Mutating a nanobody against an Acidobacteriota toxin

A tryptophan on one of its strands marked this site on a toxin from Acidobacteriota. Around it lay a lysine-bearing loop, the N-terminal segment leading into a helix, and a phenylalanine near the C-terminus. All structures and outcomes here were computed, and no affinity was measured.

Target: MAKYIITAQAEKDIDEILIYIATDNLDAALVFNNRLTDLFEMLADNTQAGRERPELKEELRSFPEDNYLIFYRLWGGKVAIVRVLYAARDLDELFA

Starting nanobody: EVQLVESGGGLVQAGGSLRLSCVASGIGGSSDKMAWYRQPPGNERDWVATIEGGSTKYADSVKGRFTVSRDNAKNTLYLQMNSLEPEDTATYYCWDDDLLIWGQGTLVTVSS

Co-folded model of the target and the binder:
């Protein structure tokens, strides 16, 4: 049993980030991927570690990693990673 | 990963009926708020119907013709489409509002 789940959209988000990083530095992309995996496991063990984001969506939390925000919620008793986004604009449209 | 898979689309004559299905794959719970959207060719994606808990809501253009429902035992969302019109031609998408994910869509073509 996985300690967390990742949605199809979050997987797409992560893939796009890794491709972006790998175009410049493959080793950096691998390091970032390992850091994300460790972070998801930490969030699965510490579900309230992230900041509540009720202004974006009910039940949503975010946790920073470098220039990115990991968005997650509890779903079915587990942490579900719903988005991984560059910490920037247009969050309201993404969660509308 | 968790993803949504729609099925049940196809070609149907005006006045006909279709039932679309949306199955959530993967291990996990069930979502409380889900919806159907559609994207007519060359247009933006439009809201069709929402189910939240036991409550349903519909776009004016489909009221009385479409019914959204779900079977929690099968983890499946349905859209029953009756009295279909050529204007209902679109790719229909399932939306999970709890997980913020889209399905890949199923094409419905209504011929006159």

Numbering runs sequentially along each chain, without antibody conventions. Each mutant was made from the current lead, initially the starting nanobody, and compared with it.

1. G28M/S31L changed CDR1, where Gly28 grazed the target's Trp75 and Ser31 hydrogen-bonded to it. This form was predicted to perform far worse than the lead. It had no reliable placement on the target. Leucine cannot make the serine's side-chain hydrogen bond, but the methionine may have contributed too.

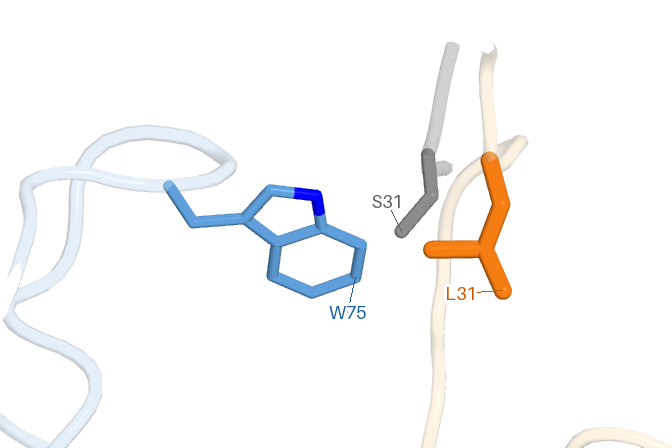
S31L beside target Trp75, with the old side chain gray, the new one orange and target residues blue, as in all close-ups. Dashes in these pictures mark polar contacts in a single prediction; only those that persist from model to model count as bonds in the text.

2. D98W replaced a CDR3 aspartate that only brushed the target's Arg73 and Trp75. With it in place, the modelled binding was weaker, and no convincing complex emerged. An indole may have been too bulky here, or the negative charge near Arg73 may have been missed.

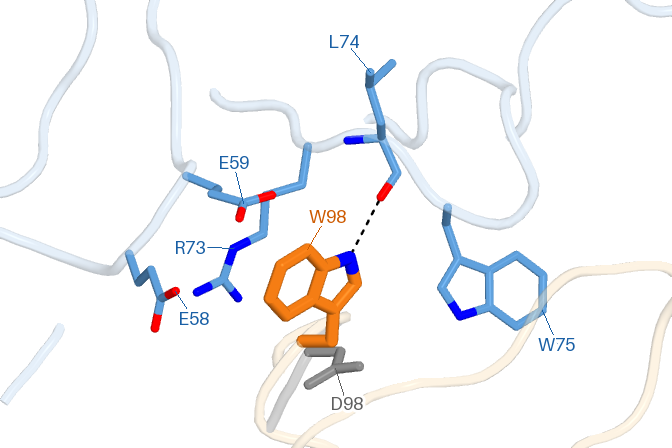
D98W with target Glu58, Glu59, Arg73, Leu74 and Trp75.

3. D97R reversed the charge of the CDR3 residue that formed a salt bridge with the target's Lys57. The target was expected to be bound less well, and the mutant's position on it was uncertain. Exchanging an attraction for a likely repulsion is the simplest explanation.

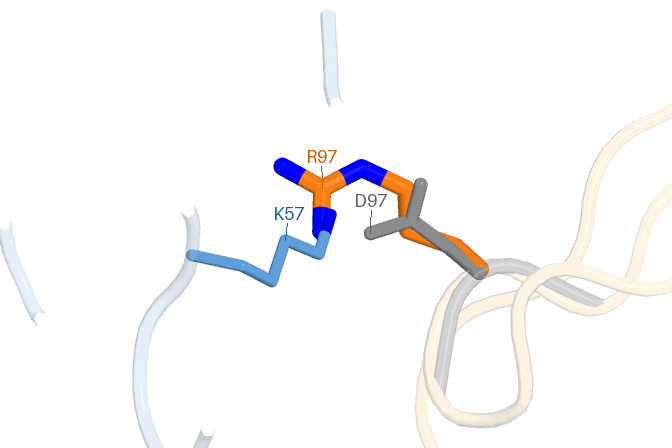
D97R overlaid on the lead's pose, with target Lys57.

4. G29S/I101L altered both loops: Gly29 lay lightly against the target's Trp75 and Gly76, and Ile101 packed on its Thr7. Predicted binding improved greatly, and this mutant became the current lead. Ser29 remained marginal, whereas Leu101 reached Ala8 and Gln9 as well as Thr7. Leucine branches farther from the backbone, which may have suited the start of this helix, although the pair did not separate the two effects.

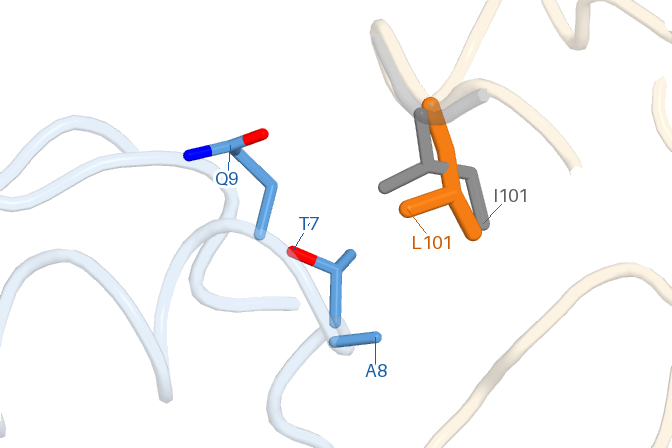
I101L with target Thr7, Ala8 and Gln9.

5. Consider S31V, which changed only the serine hydrogen-bonded to the target's Trp75. It worsened predicted binding severely and left no dependable pose. Valine is only modestly larger but has no hydroxyl, suggesting that the hydrogen bond, or the serine's compactness, mattered.

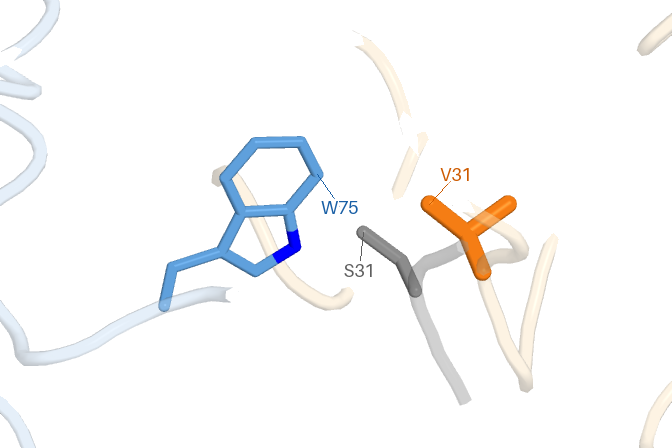
S31V beside target Trp75.

6. I27A trimmed a CDR1 side chain that scarcely reached the target's Trp75. Modelled in complex, the mutant seemed a stronger binder and took over as the current lead. Ala27 packed on Trp75, and Ser29 now did too. Removing bulk probably let the loop settle closer to the indole.

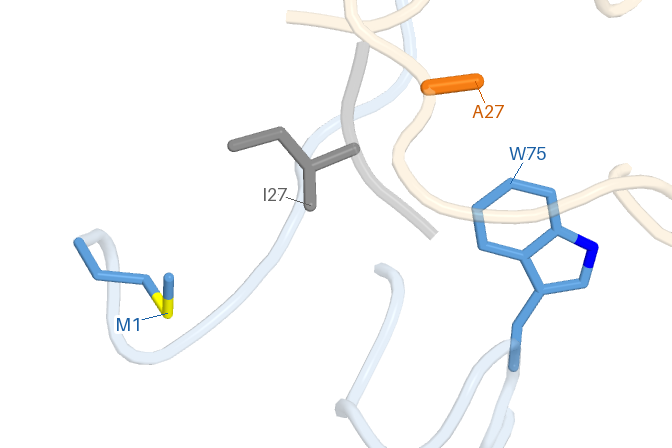
I27A with target Met1 and Trp75.

7. S29W/L99R replaced Ser29, on the target's Trp75, and CDR3 Leu99, which packed on both Thr7 and Trp75. This form performed far worse in the prediction, with no credible docking. Arginine put a charge into a largely nonpolar contact and tryptophan may have crowded CDR1; either could have been responsible.

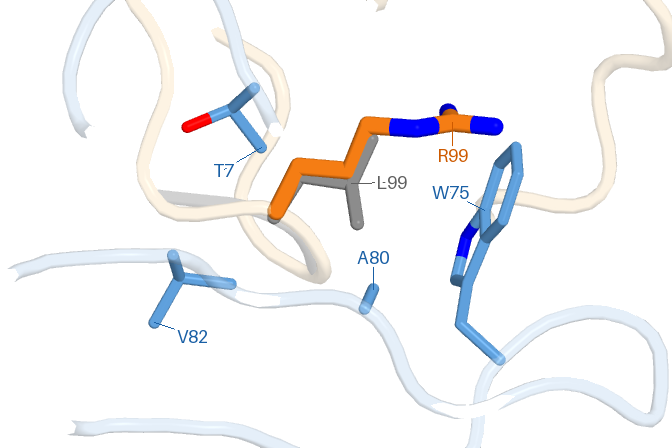
L99R overlaid on the lead's pose, with target Thr7, Trp75, Ala80 and Val82.

8. D98S/L99P changed Asp98, by now making a backbone hydrogen bond to the target's Arg73, and Leu99, against Thr7 and Trp75. With both in place, much weaker binding was predicted, and the complex was ill defined. Proline could have distorted the loop and given up leucine's packing, though the lost acid cannot be excluded.

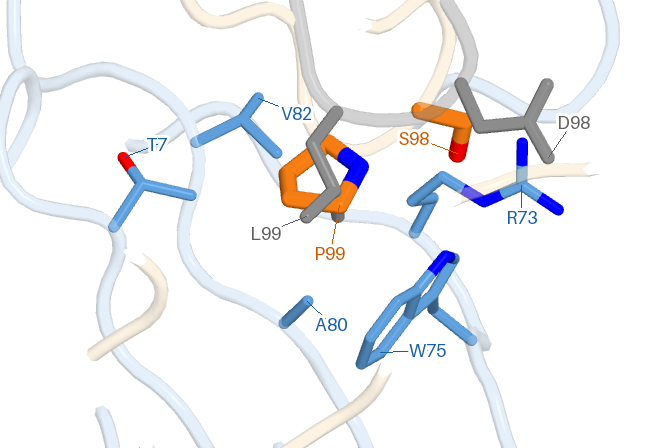
D98S/L99P overlaid on the lead's pose, with target Thr7, Arg73, Trp75, Ala80 and Val82.

9. S31H/L99H exchanged Ser31, hydrogen-bonded to the target's Trp75, and Leu99, packed on that ring and Thr7. The target was expected to be bound far less well, and no pose could be trusted. Imidazole is bulkier than serine and more polar than leucine, so it plausibly suited neither position.

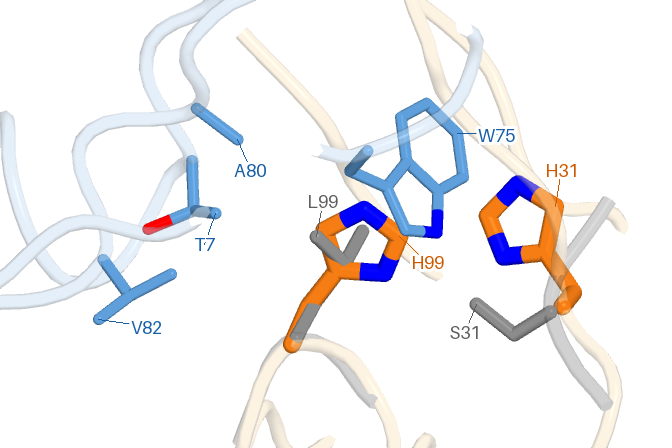
S31H/L99H overlaid on the lead's pose, with target Thr7, Trp75, Ala80 and Val82.

10. D97S/L100F changed Asp97, the salt-bridge partner of the target's Lys57, and CDR3 Leu100, which packed on Lys57 and Phe95. Computed binding deteriorated sharply. Ser97 made only a hydrogen bond to Lys57, while Phe100 added Leu60 and Val82 to its contacts; the binder's Glu1 stopped packing on the target's Glu11. The extra packing apparently could not replace the charge pair, or the ring itself fitted poorly.

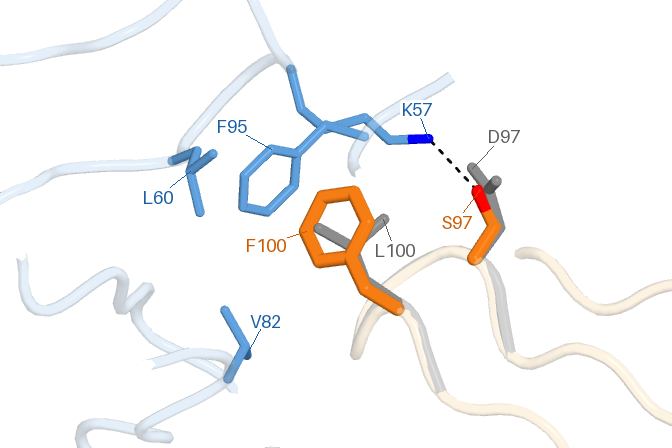
D97S/L100F with target Lys57, Leu60, Val82 and Phe95.

11. A27L/G28W/S29V enlarged three CDR1 residues facing the target's Trp75, where Ala27 and Ser29 packed and Gly28 just touched. The combination worsened predicted binding greatly. Leu27 shifted to the target's Ile5, Trp28 packed on Trp75, and Val29 met Trp75 and Gly76. These contacts alone did not explain the loss, although the added bulk may have displaced the loop.

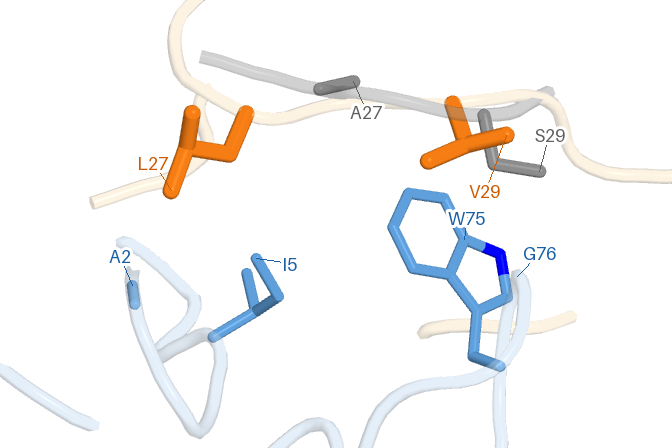
A27L and S29V with target Ala2, Ile5, Trp75 and Gly76.

12. L100Y replaced just the leucine lying against the target's Lys57 and Phe95. In the model it seemed a weaker binder. Tyr100 kept both contacts and added Val82, so lost packing was not the explanation. The rigid ring or its hydroxyl may have been awkward to accommodate.

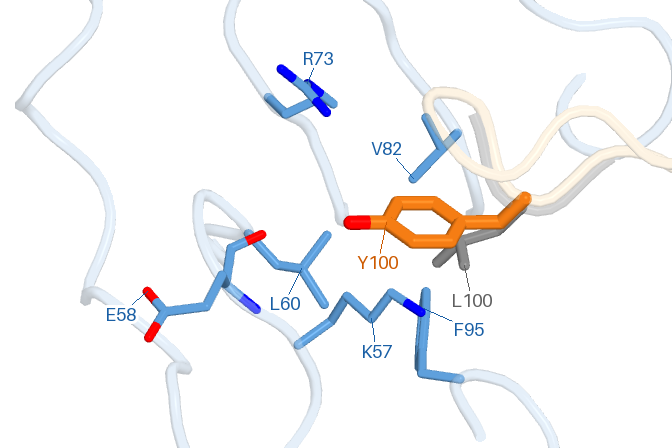
L100Y with target Lys57, Glu58, Leu60, Arg73, Val82 and Phe95.

13. S29I/K33Y/L101I changed Ser29 on the target's Trp75, Leu101 on its Thr7 and Gln9, and CDR1 Lys33, which had no lasting target contact. This form was predicted to perform far worse and found no well-defined pose. Isoleucine at 101 had reached less of the helix earlier, but the damage could not be assigned to one mutation.

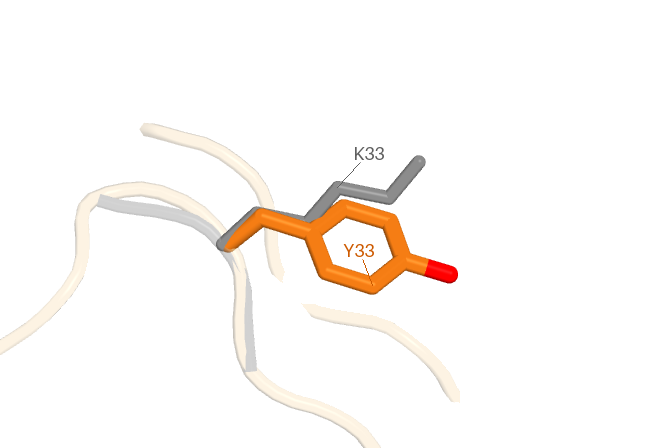
K33Y overlaid on the lead's pose, with no target residue near enough to draw.

14. G28E/S30T/D32E altered CDR1, where Gly28 and Ser30 skimmed the target's Trp75 and Asp32 made no persistent contact. With these in place, the nanobody was predicted to bind better, and it became the current lead. Glu28 formed a salt bridge with the target's Lys78, while Thr30 stayed peripheral and Glu32 unengaged. The binder's Glu1 gained packing on Ile6, and its Val2 lost packing on Ile5. The new charge pair was the likeliest benefit, though it was never tested alone.

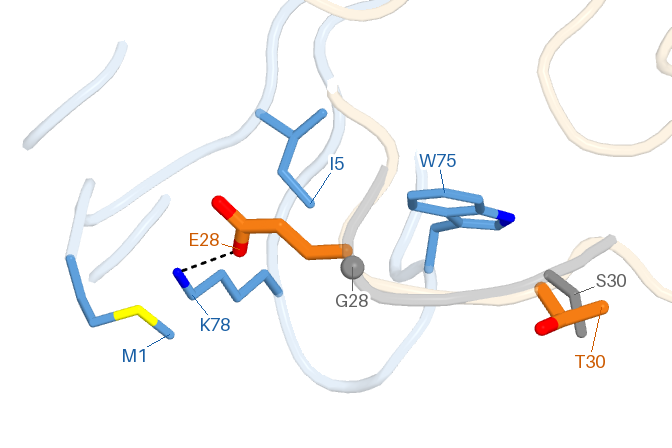
G28E and S30T with target Met1, Ile5, Trp75 and Lys78.

15. L99I/L101P replaced Leu99, against the target's Thr7 and Trp75, and Leu101, against Thr7 and Gln9. The target was expected to be bound much more weakly, and the placement became unreliable. Proline may have constrained CDR3 and shortened its reach, with the isoleucine possibly adding to the cost.

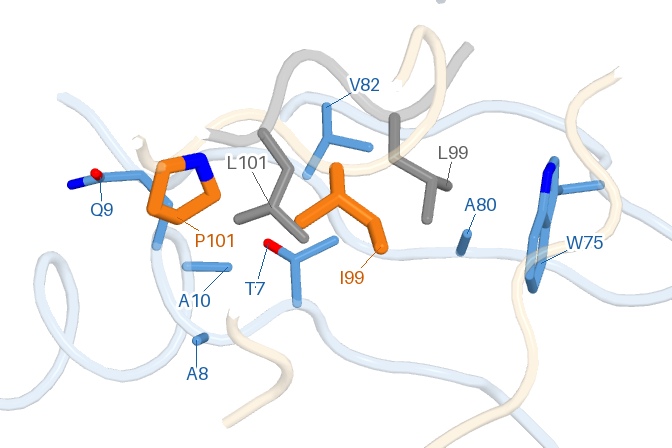
L99I/L101P overlaid on the lead's pose, with target Thr7, Ala8, Gln9, Ala10, Trp75, Ala80 and Val82.

16. L101I alone restored the starting residue where leucine packed on the target's Thr7 and Gln9. Predicted binding deteriorated. Ile101 retained only Thr7, and the binder's Glu1 lost its packing on Ile6. Since the two side chains are isomers, this pointed to shape and supported a role for Leu101 in the gain of mutant 4.

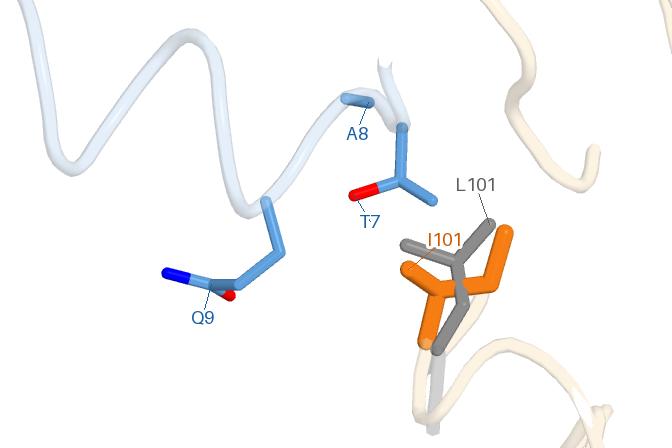
L101I with target Thr7, Ala8 and Gln9.

17. Consider S29I/L100A, which replaced Ser29 on the target's Trp75 and Leu100 on its Lys57 and Phe95. The pair weakened modelled binding. Ile29 hardly met Trp75, Ala100 kept only Phe95, and the Glu28 salt bridge to Lys78 and Glu1 packing on Ile6 disappeared. The binder gained packing from Val2 to Ile5 and from Ala27 to Trp75, plus a backbone hydrogen bond between Asp97 and Lys57, but these apparently did not compensate.

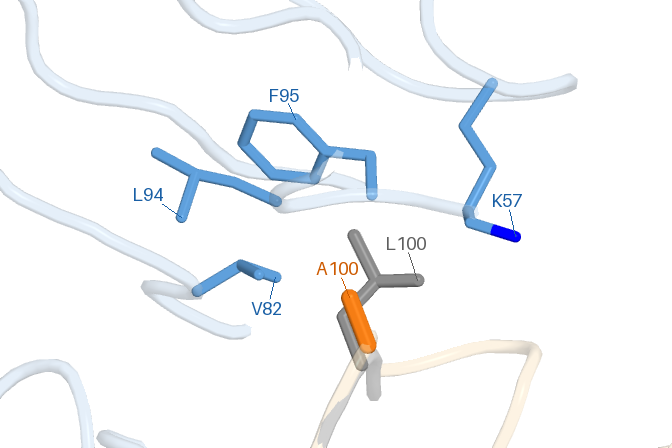
L100A with target Lys57, Val82, Leu94 and Phe95.

18. L99I on its own moved the branch point of the side chain packed on the target's Thr7 and Trp75. The modelled mutant seemed a weaker binder. Yet Ile99 kept both contacts and added Val82, and the binder's Asp97 gained a backbone hydrogen bond to Lys57. The contacts did not explain this result; branching next to the backbone may have strained the loop.

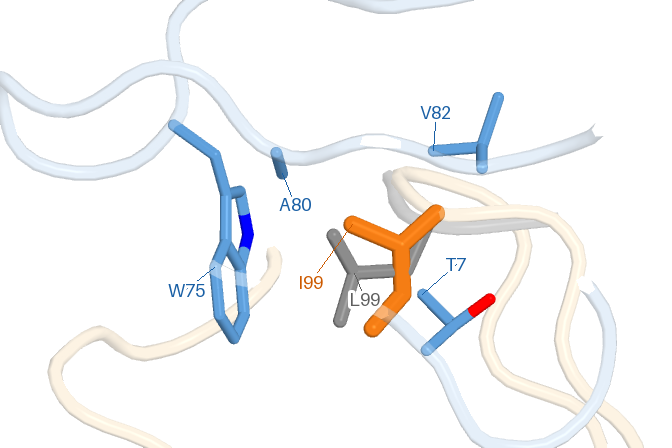
L99I with target Thr7, Trp75, Ala80 and Val82.

19. S29E/L101F changed Ser29, on the target's Trp75, and Leu101, on its Thr7 and Gln9. This form performed worse in the prediction. Glu29 packed on Trp75 and Gly76, and Phe101 traded Gln9 for Ala8. The surrounding contacts shifted as in mutant 17, including loss of the Glu28 salt bridge to Lys78. Both mutants enlarged residue 29, which may have moved Glu28 away from its partner.

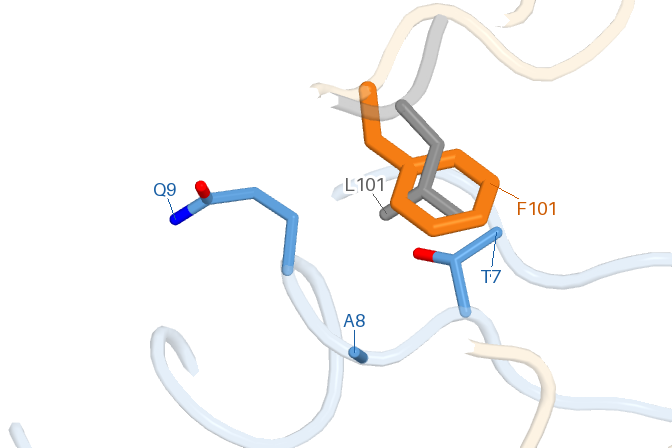
L101F with target Thr7, Ala8 and Gln9.

The best design overall was mutant 14, carrying I27A/G28E/G29S/S30T/D32E/I101L. It was predicted to bind far better than the starting nanobody, with a confidently modelled interface.

Final nanobody: EVQLVESGGGLVQAGGSLRLSCVASGAESTSEKMAWYRQPPGNERDWVATIEGGSTKYADSVKGRFTVSRDNAKNTLYLQMNSLEPEDTATYYCWDDDLLLWGQGTLVTVSS

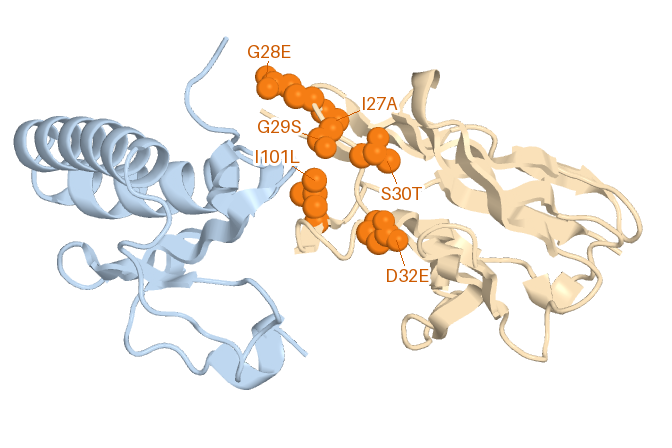
The final complex, with the target pale blue, the binder pale orange and side chains that differ from the start as orange spheres.

The predictions favored a compact CDR1 around the target's Trp75: alanine at 27, serine at 29, and a hydrogen-bonding serine at 31. They favored acids facing the target's lysines, Asp97 for Lys57 and probably Glu28 for Lys78, and retaining Asp98 beside Arg73. In CDR3, leucine was preferred at 99 against Thr7 and Trp75, at 100 against Lys57 and Phe95, and at 101 against Thr7 and Gln9. The binder's Val2 also made backbone hydrogen bonds with Ile6 and Ala8, though it was never varied. The models argued against losing the charge at 97, adding bulk at 27, 29 or 31, and putting aromatics, proline or even isoleucine in place of the leucines, although several of these were tested only in combination. Touching more of the target did not by itself improve predicted binding.